Biochemist: The target is an endonuclease from unclassified Candidatus Omnitrophota, possibly a single domain of it: MASWVVYIIEKRGHYYAGMTTDLPHRLRQHQVAVAKYAEAQPSRHAAAQRERQIKGWSRAKKERLWTAGGR

The starting binder is a nanobody: QVQLQESGGGLVQAGGSLRLSCAASAAIPPNGFVGWYRQAPGKERAAAAAAIGNTLVYAADSVKGRFTISRDNAKNTVYLQMNSLKPEDTAVYYCAAPGGYGDDYDYWGQGTQVTVSS

Computed backbone of the complex, before any changes:
């Protein structure tokens, strides 16, 4: 089964969210080596819903995903 | 700016285990992405495994079930546990992490050599 991942990268001071089943390949397409954040999702539908949710967040709210203690 | 330094590499027989360390010069965000990459002789550097905190979000098929990532926030250190090592795991291993907010550069360690003999 494909493992879906929702990720965030930073380019030129902006955060971009996306989803993929092959994170290293997708990051290379974005011309980056690492993400700021990533999380597994159980399905394509769940990943799409989560990606849409994250895209609607402020910069500060997105940052809390990787800067907060995970709660 | 964050400086990363790998350690723990060396020579090990096939079937053995090694734990690599990636020490950071400053605190890594608790849920920040950390990736482990490797470059085998004559090949391009490729992702081996990556995690958020202690949870894998990627593992290459060739290492699945054998490699895990953990971290010790008190020491600003991320670990790669490599079990059931095979000669094809021979490579220079690098840790990588993103920069802080406003910094879109990727930060890399200098690498540590892992050699697995048959």
């Amino acid at each position: 089964m494909a493992s879906w991942v929702v990720y965030i990268i930073e380019k030129r001071g902006h955060y971009y969210a996306g989803m993929t089943t092959d994170l290293p390949h997708r990051l290379r397409q974005h011309q980056v080596a690492v993400a700021k954040y990533a999380e597994a999702q159980p399905s394509r539908h769940a990943a799409a819903q989560r990606e849409r949710q994250i895209k609607g967040w402020s910069r500060a709210k997105k940052e809390r995903l990787w800067t907060a203690g995970g709660r | 700016q964050v400086q990363l330094q790998e350690s723990g590499g060396g020579l090990v027989q096939a079937g053995g285990s090694l734990r690599l360390s990636c020490a950071a010069s400053a605190a890594i965000p608790p849920n920040g992405f950390v990736g482990w990459y490797r470059q085998a002789p004559g090949k391009e550097r490729a992702a081996a495994a990556a995690a958020i905190g202690n949870t894998l979000v990627y593992a290459a098929d060739s290492v699945k079930g054998r490699f895990t990532i953990s971290r010790d926030n008190a020491k600003n250190t991320v670990y790669l546990q490599m079990n059931s090592l095979k000669p094809e795991d021979t490579a220079v291993y690098y840790c990588a992490a993103p920069g802080g907010y406003g910094d879109d550069y990727d930060y890399w360690g200098q690498g540590t050599q892992v050699t697995v003999s048959s």

How does it sit?

Structural biologist: The structures and outcomes here are all computed predictions, untested by experiment. Numbering runs sequentially along each chain, without an antibody scheme.

In CDR1, F33 rests against target L23, V34 and A35 and pairs backbones with target K36, while P29 to N31 lie around target W66. In CDR2, I52 meets target Y37 and A38, and Y58 meets target P24. CDR3 hydrogen-bonds through its backbone to target K36 and E10, and through D104 and D106 to the target's backbone.

Biochemist: Would a variant with F33L, I52D and Y58F lose grip on the target?

Structural biologist: Yes, its predicted grip loosens greatly. No reliable pose emerges, so the new contacts are unknown. Removing the ring at 33 or placing a charge beside target Y37 and A38 could spoil the packing, but this trial cannot separate the substitutions.

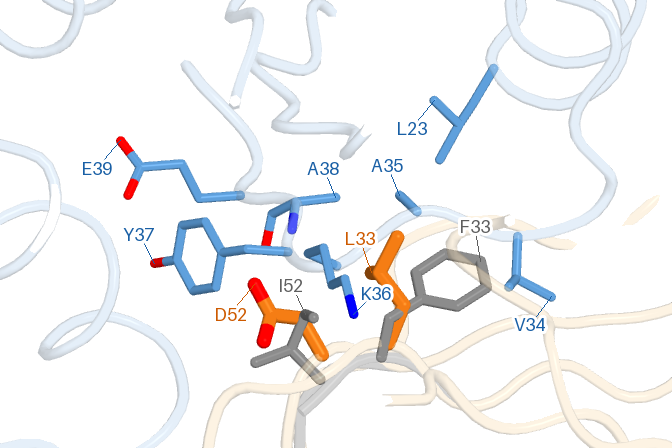
F33L and I52D, overlaid on the earlier pose near target L23, V34 and Y37, with old side chains gray, new ones orange and target residues blue. These views use one predicted model apiece and draw its polar contacts as dashes; only those that persist from model to model count as bonds in the text.

Biochemist: Does N31L with G102A make the binder stick better?

Structural biologist: No, modelled binding worsens, and the placement becomes uncertain. Leucine cannot reproduce N31's side-chain hydrogen bond to the backbone of target L65, and alanine may distort the loop where G102 bonds to target E10. Either could contribute.

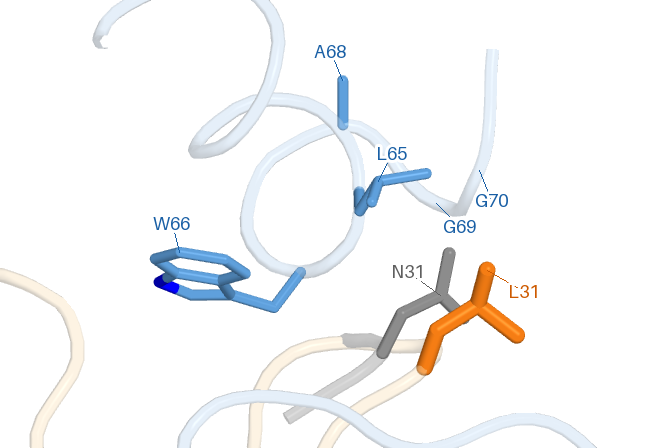
N31L beside target L65 and W66.

Biochemist: Is the combination of F33H, I52Y and G99W favourable?

Structural biologist: No, it is predicted to be very unfavourable, with no dependable pose. Histidine makes position 33 more polar, tyrosine enlarges 52, and tryptophan may crowd the backbone bond from 99 to target K36.

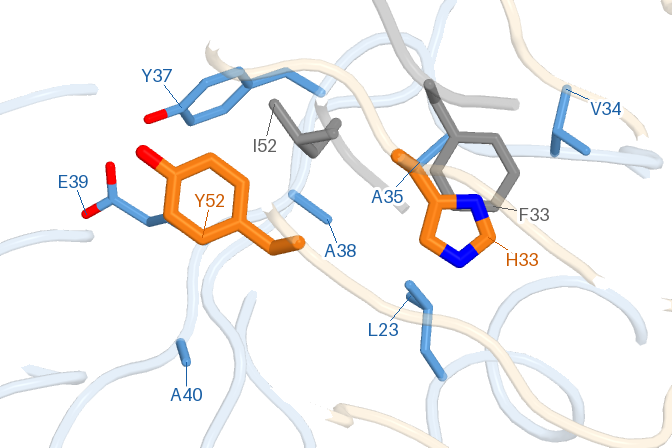
F33H and I52Y near target L23, V34, Y37 and A38.

Biochemist: Give me a call on G32L: keep, cut or indifferent?

Structural biologist: Keep; computed binding improves greatly, making this the current lead. The CDR1 glycine only grazes target K36 and W66, whereas leucine packs against both, probably filling a gap between the lysine's hydrocarbon chain and the indole ring. That appears to outweigh contacts lost by binder D103 and D104.

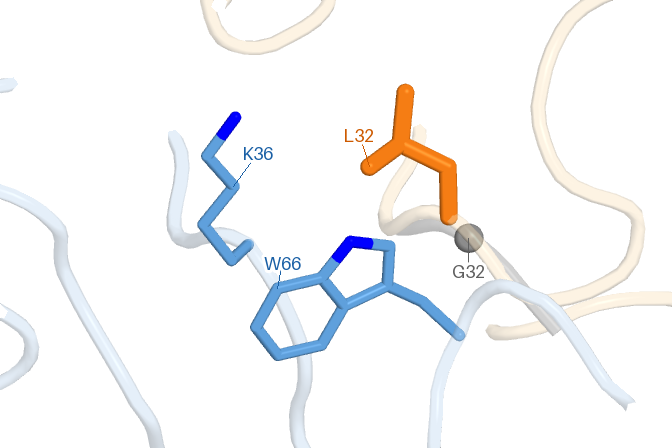
G32L beside target K36 and W66.

Biochemist: Does adding F33Y and I52F gain or lose affinity?

Structural biologist: Neither; predicted affinity is about level, so the current lead stands. Y33 keeps most of the old packing, though not the contacts with target K36. F52 trades target A38 for W66, while binder P29 and P30 lose contacts around target W66 and T67. These shifts may cancel.

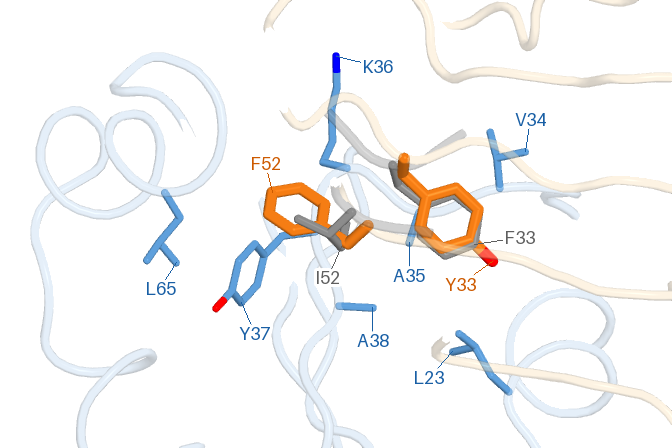
F33Y and I52F near target V34, Y37 and A38.

Biochemist: Would F33Y and I52F together with Y101K loosen the grip?

Structural biologist: No, the modelled grip tightens, and all three enter the current lead. Since the pair alone is neutral, the difference points to Y101K in CDR3. Tyrosine skims target E10, R59 and E63, and lysine only brushes that last glutamate. Charge attraction is plausible, but these contacts hardly explain the gain.

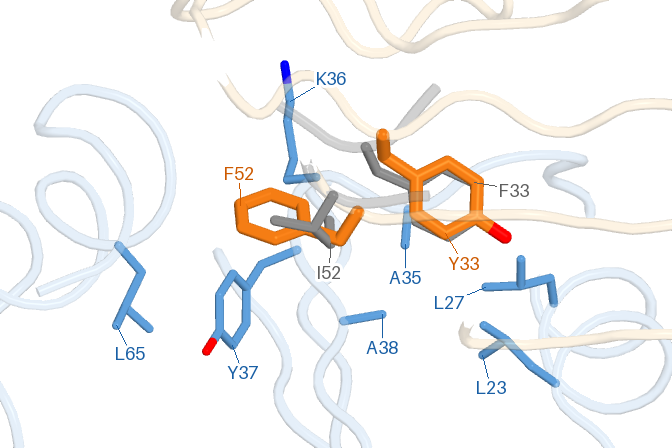
F33Y and I52F near target L23, L27 and Y37.

Biochemist: Does Y33I improve binding?

Structural biologist: No, predicted binding is far worse, without a trustworthy pose. Tyrosine spans target L23, V34, A35 and A38, a patch that probably suits a flat ring better than a branched chain.

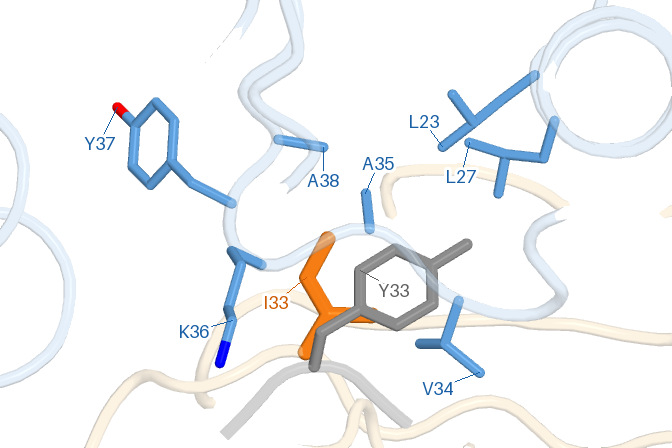
Y33I among target L23, V34, A35 and A38.

Biochemist: Is D104K with D106I a favourable change?

Structural biologist: No, it is computed to be unfavourable. The aspartates' hydrogen bonds to the backbone of target R12 and A33 both disappear. K104 leaves target K11 and scarcely reaches E10, while I106 still contacts target V32 and V34. Packing apparently cannot replace those polar anchors.

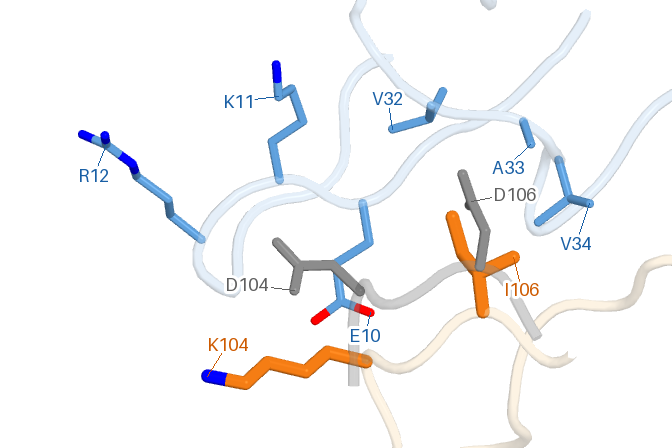
D104K and D106I near target E10 to R12 and V32 to V34.

Biochemist: P98R with G99A: keep, cut or indifferent?

Structural biologist: Cut; predicted binding falls sharply, and the pose is unresolved. In the current lead, P98 lies against target V34 to K36 and G99 bonds to that lysine. The substitutions may reshape CDR3, and arginine may repel the lysine.

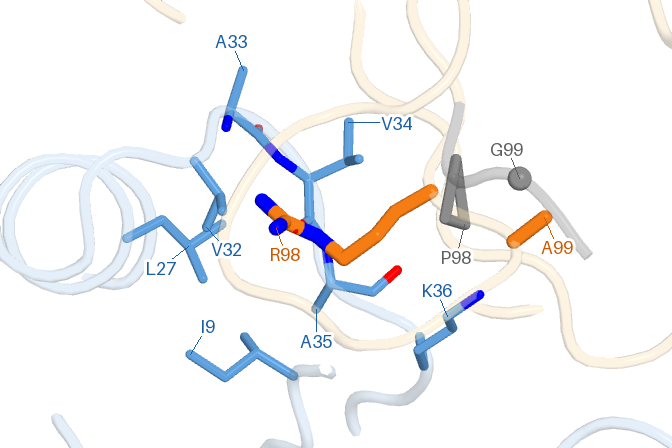
P98R and G99A, overlaid on the earlier pose near target V34, A35 and K36.

Biochemist: Does D106E gain or lose affinity?

Structural biologist: Neither; expected affinity is roughly unchanged, so D106 stays. Glutamate preserves the packing on target V32 to V34 and the bond to target A33's backbone, suggesting that either carboxylate serves.

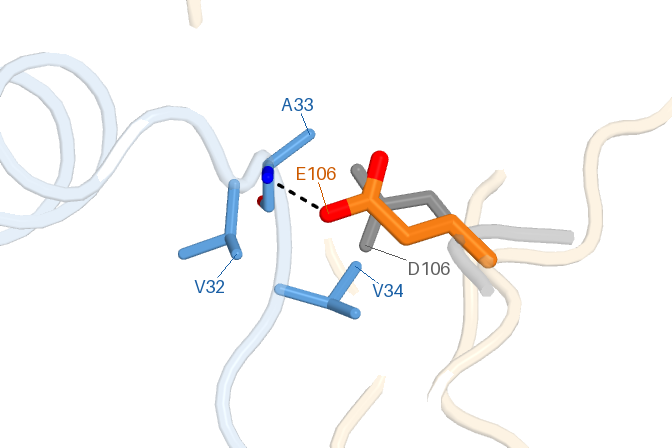
D106E beside target V32, A33 and V34.

Biochemist: Would G102L, D103R and D104T cost the binder grip?

Structural biologist: Yes, its predicted grip loosens. The old residues hydrogen-bond to target E10, K36 and R12, respectively, while their replacements make glancing contact at most. Binder G99 and G100 also lose their bonds to target K36, suggesting a wider disturbance of the loop.

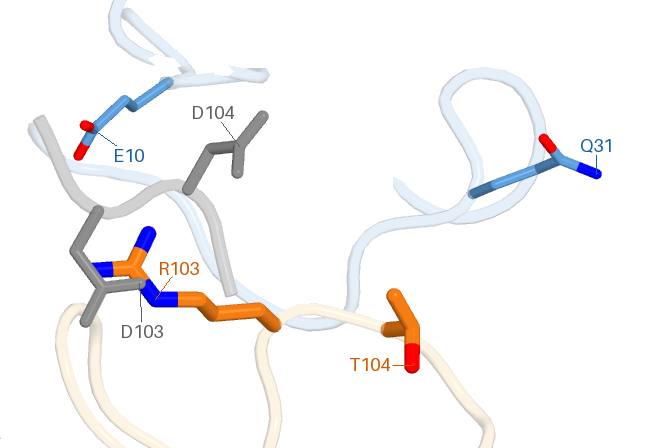
D103R and D104T near target E10 and Q31, with the old binder overlaid on the new pose.

Biochemist: Do F52V and Y58W make it stick better?

Structural biologist: Yes, modelled binding improves, and both join the current lead. V52 keeps target Y37 and exchanges W66 for A38, while binder P29 and P30 recover their contacts around target W66 and T67. W58 adds target L23 to the existing P24 contact. Relieved crowding, a broader ring or both could be responsible.

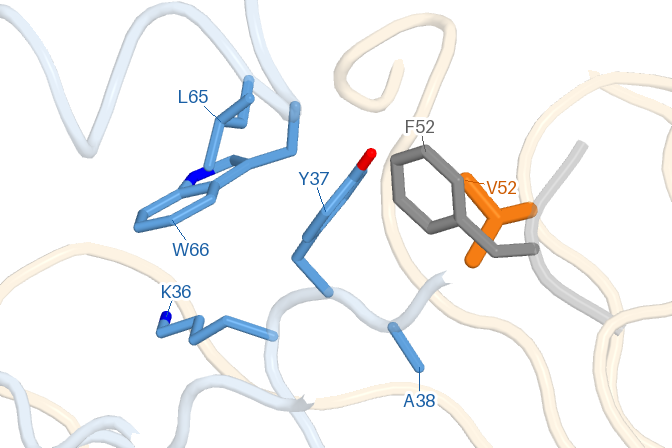
F52V near target Y37, A38 and W66.

Biochemist: Are L32Y, A97I and D104F favourable together?

Structural biologist: No, the prediction is strongly unfavourable. Y32 retains target W66 but loses K36, and binder Y33 loses its backbone bond to that lysine. F104 gives up target K11 and R12, while position 97 remains marginal to target V34. The damage could arise in either loop.

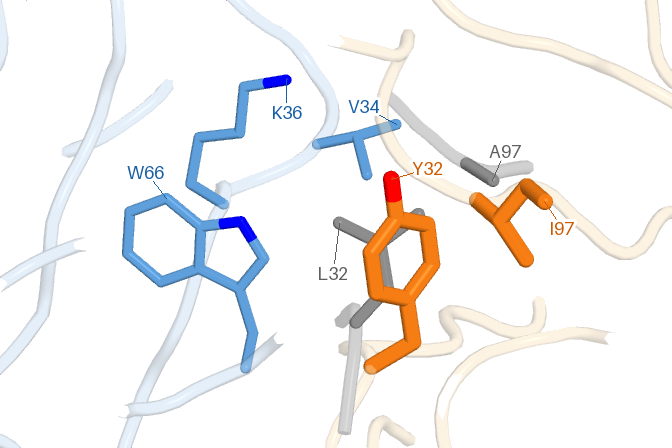
L32Y and A97I near target V34, K36 and W66.

Biochemist: What is your call on D106L?

Structural biologist: Cut; computed binding is much worse. Leucine touches target A33 but cannot hydrogen-bond through its side chain. Binder L32's packing and Y33's backbone bond also go, so the carboxylate may help position the wider interface.

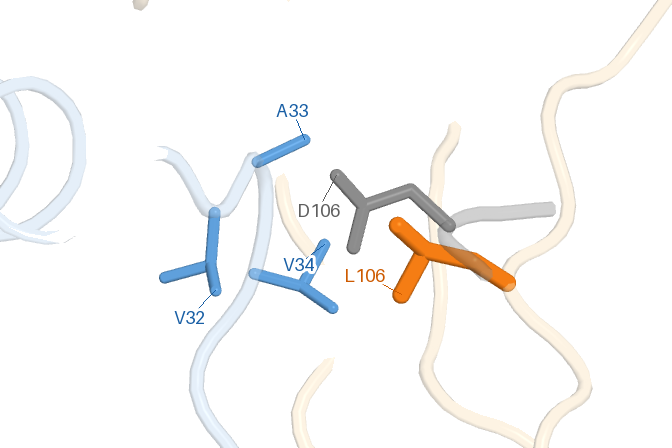
D106L beside target V32, A33 and V34.

Biochemist: Does Y33S gain or lose affinity?

Structural biologist: It loses predicted affinity. Serine retains the backbone bond to target K36 and contact with target Y37, but no longer covers target L23, V34, A35 or A38. The missing nonpolar surface is the likely cost.

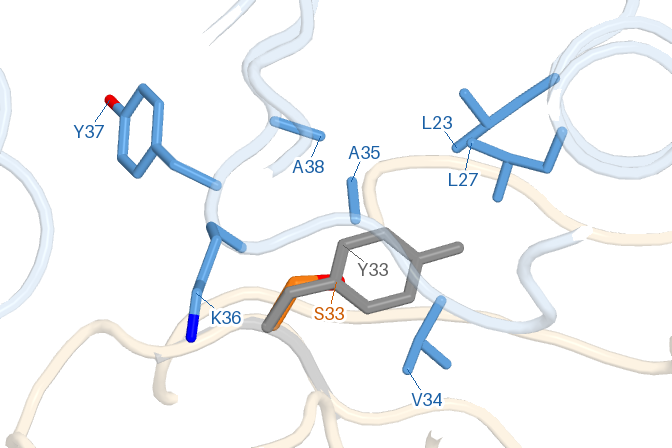
Y33S among target L23, V34, K36 and Y37.

Biochemist: Would Y33I with K101A lose grip?

Structural biologist: Yes, the modelled grip loosens greatly. I33 contacts only target A35 and K36. In the current lead, K101 forms a salt bridge with target E63, despite the like charge of target R59 nearby, and alanine removes it. Y33I alone is very damaging in an earlier lead, so alanine's share is unclear.

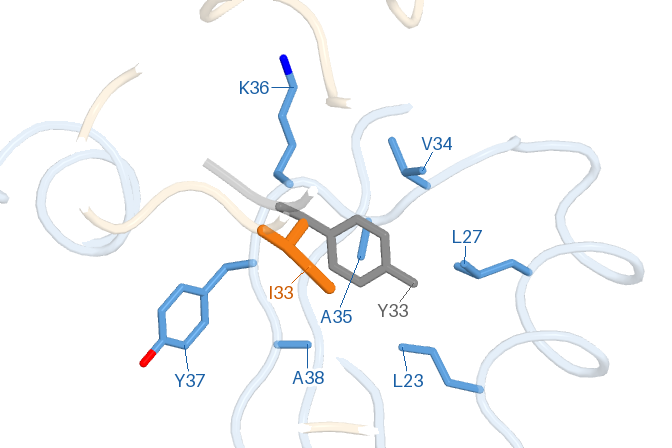
Y33I near target L23, A35 and K36.

Biochemist: Which design comes out best overall?

Structural biologist: The one carrying G32L, F33Y, I52V, Y58W and Y101K. It has a confidently modelled interface and is predicted to bind far better than the start: QVQLQESGGGLVQAGGSLRLSCAASAAIPPNLYVGWYRQAPGKERAAAAAAVGNTLVWAADSVKGRFTISRDNAKNTVYLQMNSLKPEDTAVYYCAAPGGKGDDYDYWGQGTQVTVSS

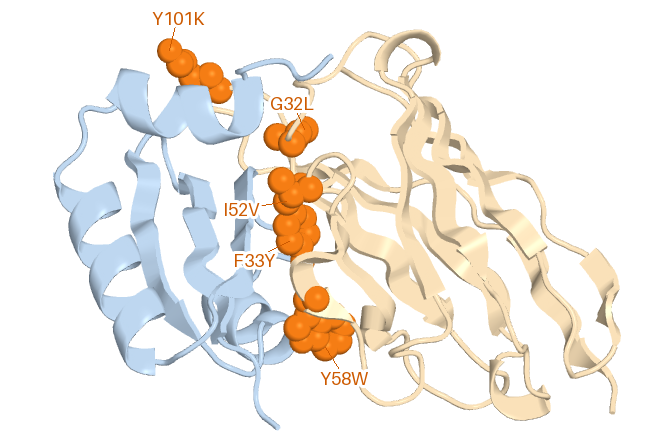
The final complex, with the target pale blue, the binder pale orange and side chains that differ from the start as orange spheres.

Biochemist: What does this target want from a binder?

Structural biologist: The predictions favour nonpolar packing around target V34 to A38 and W66, bordered by hydrogen bonds. On the binder, that means leucine at 32 and a phenylalanine or tyrosine ring at 33. Valine at 52 and tryptophan at 58 are favoured as a pair, along with lysine at 101 near target E63 and aspartate or glutamate at 106 for target A33's backbone.

They argue against isoleucine or serine at 33 and a hydrophobic residue at 106. They also favour leaving binder N31, P98, G99 and G102 to D104 alone, though that evidence comes only from combined substitutions.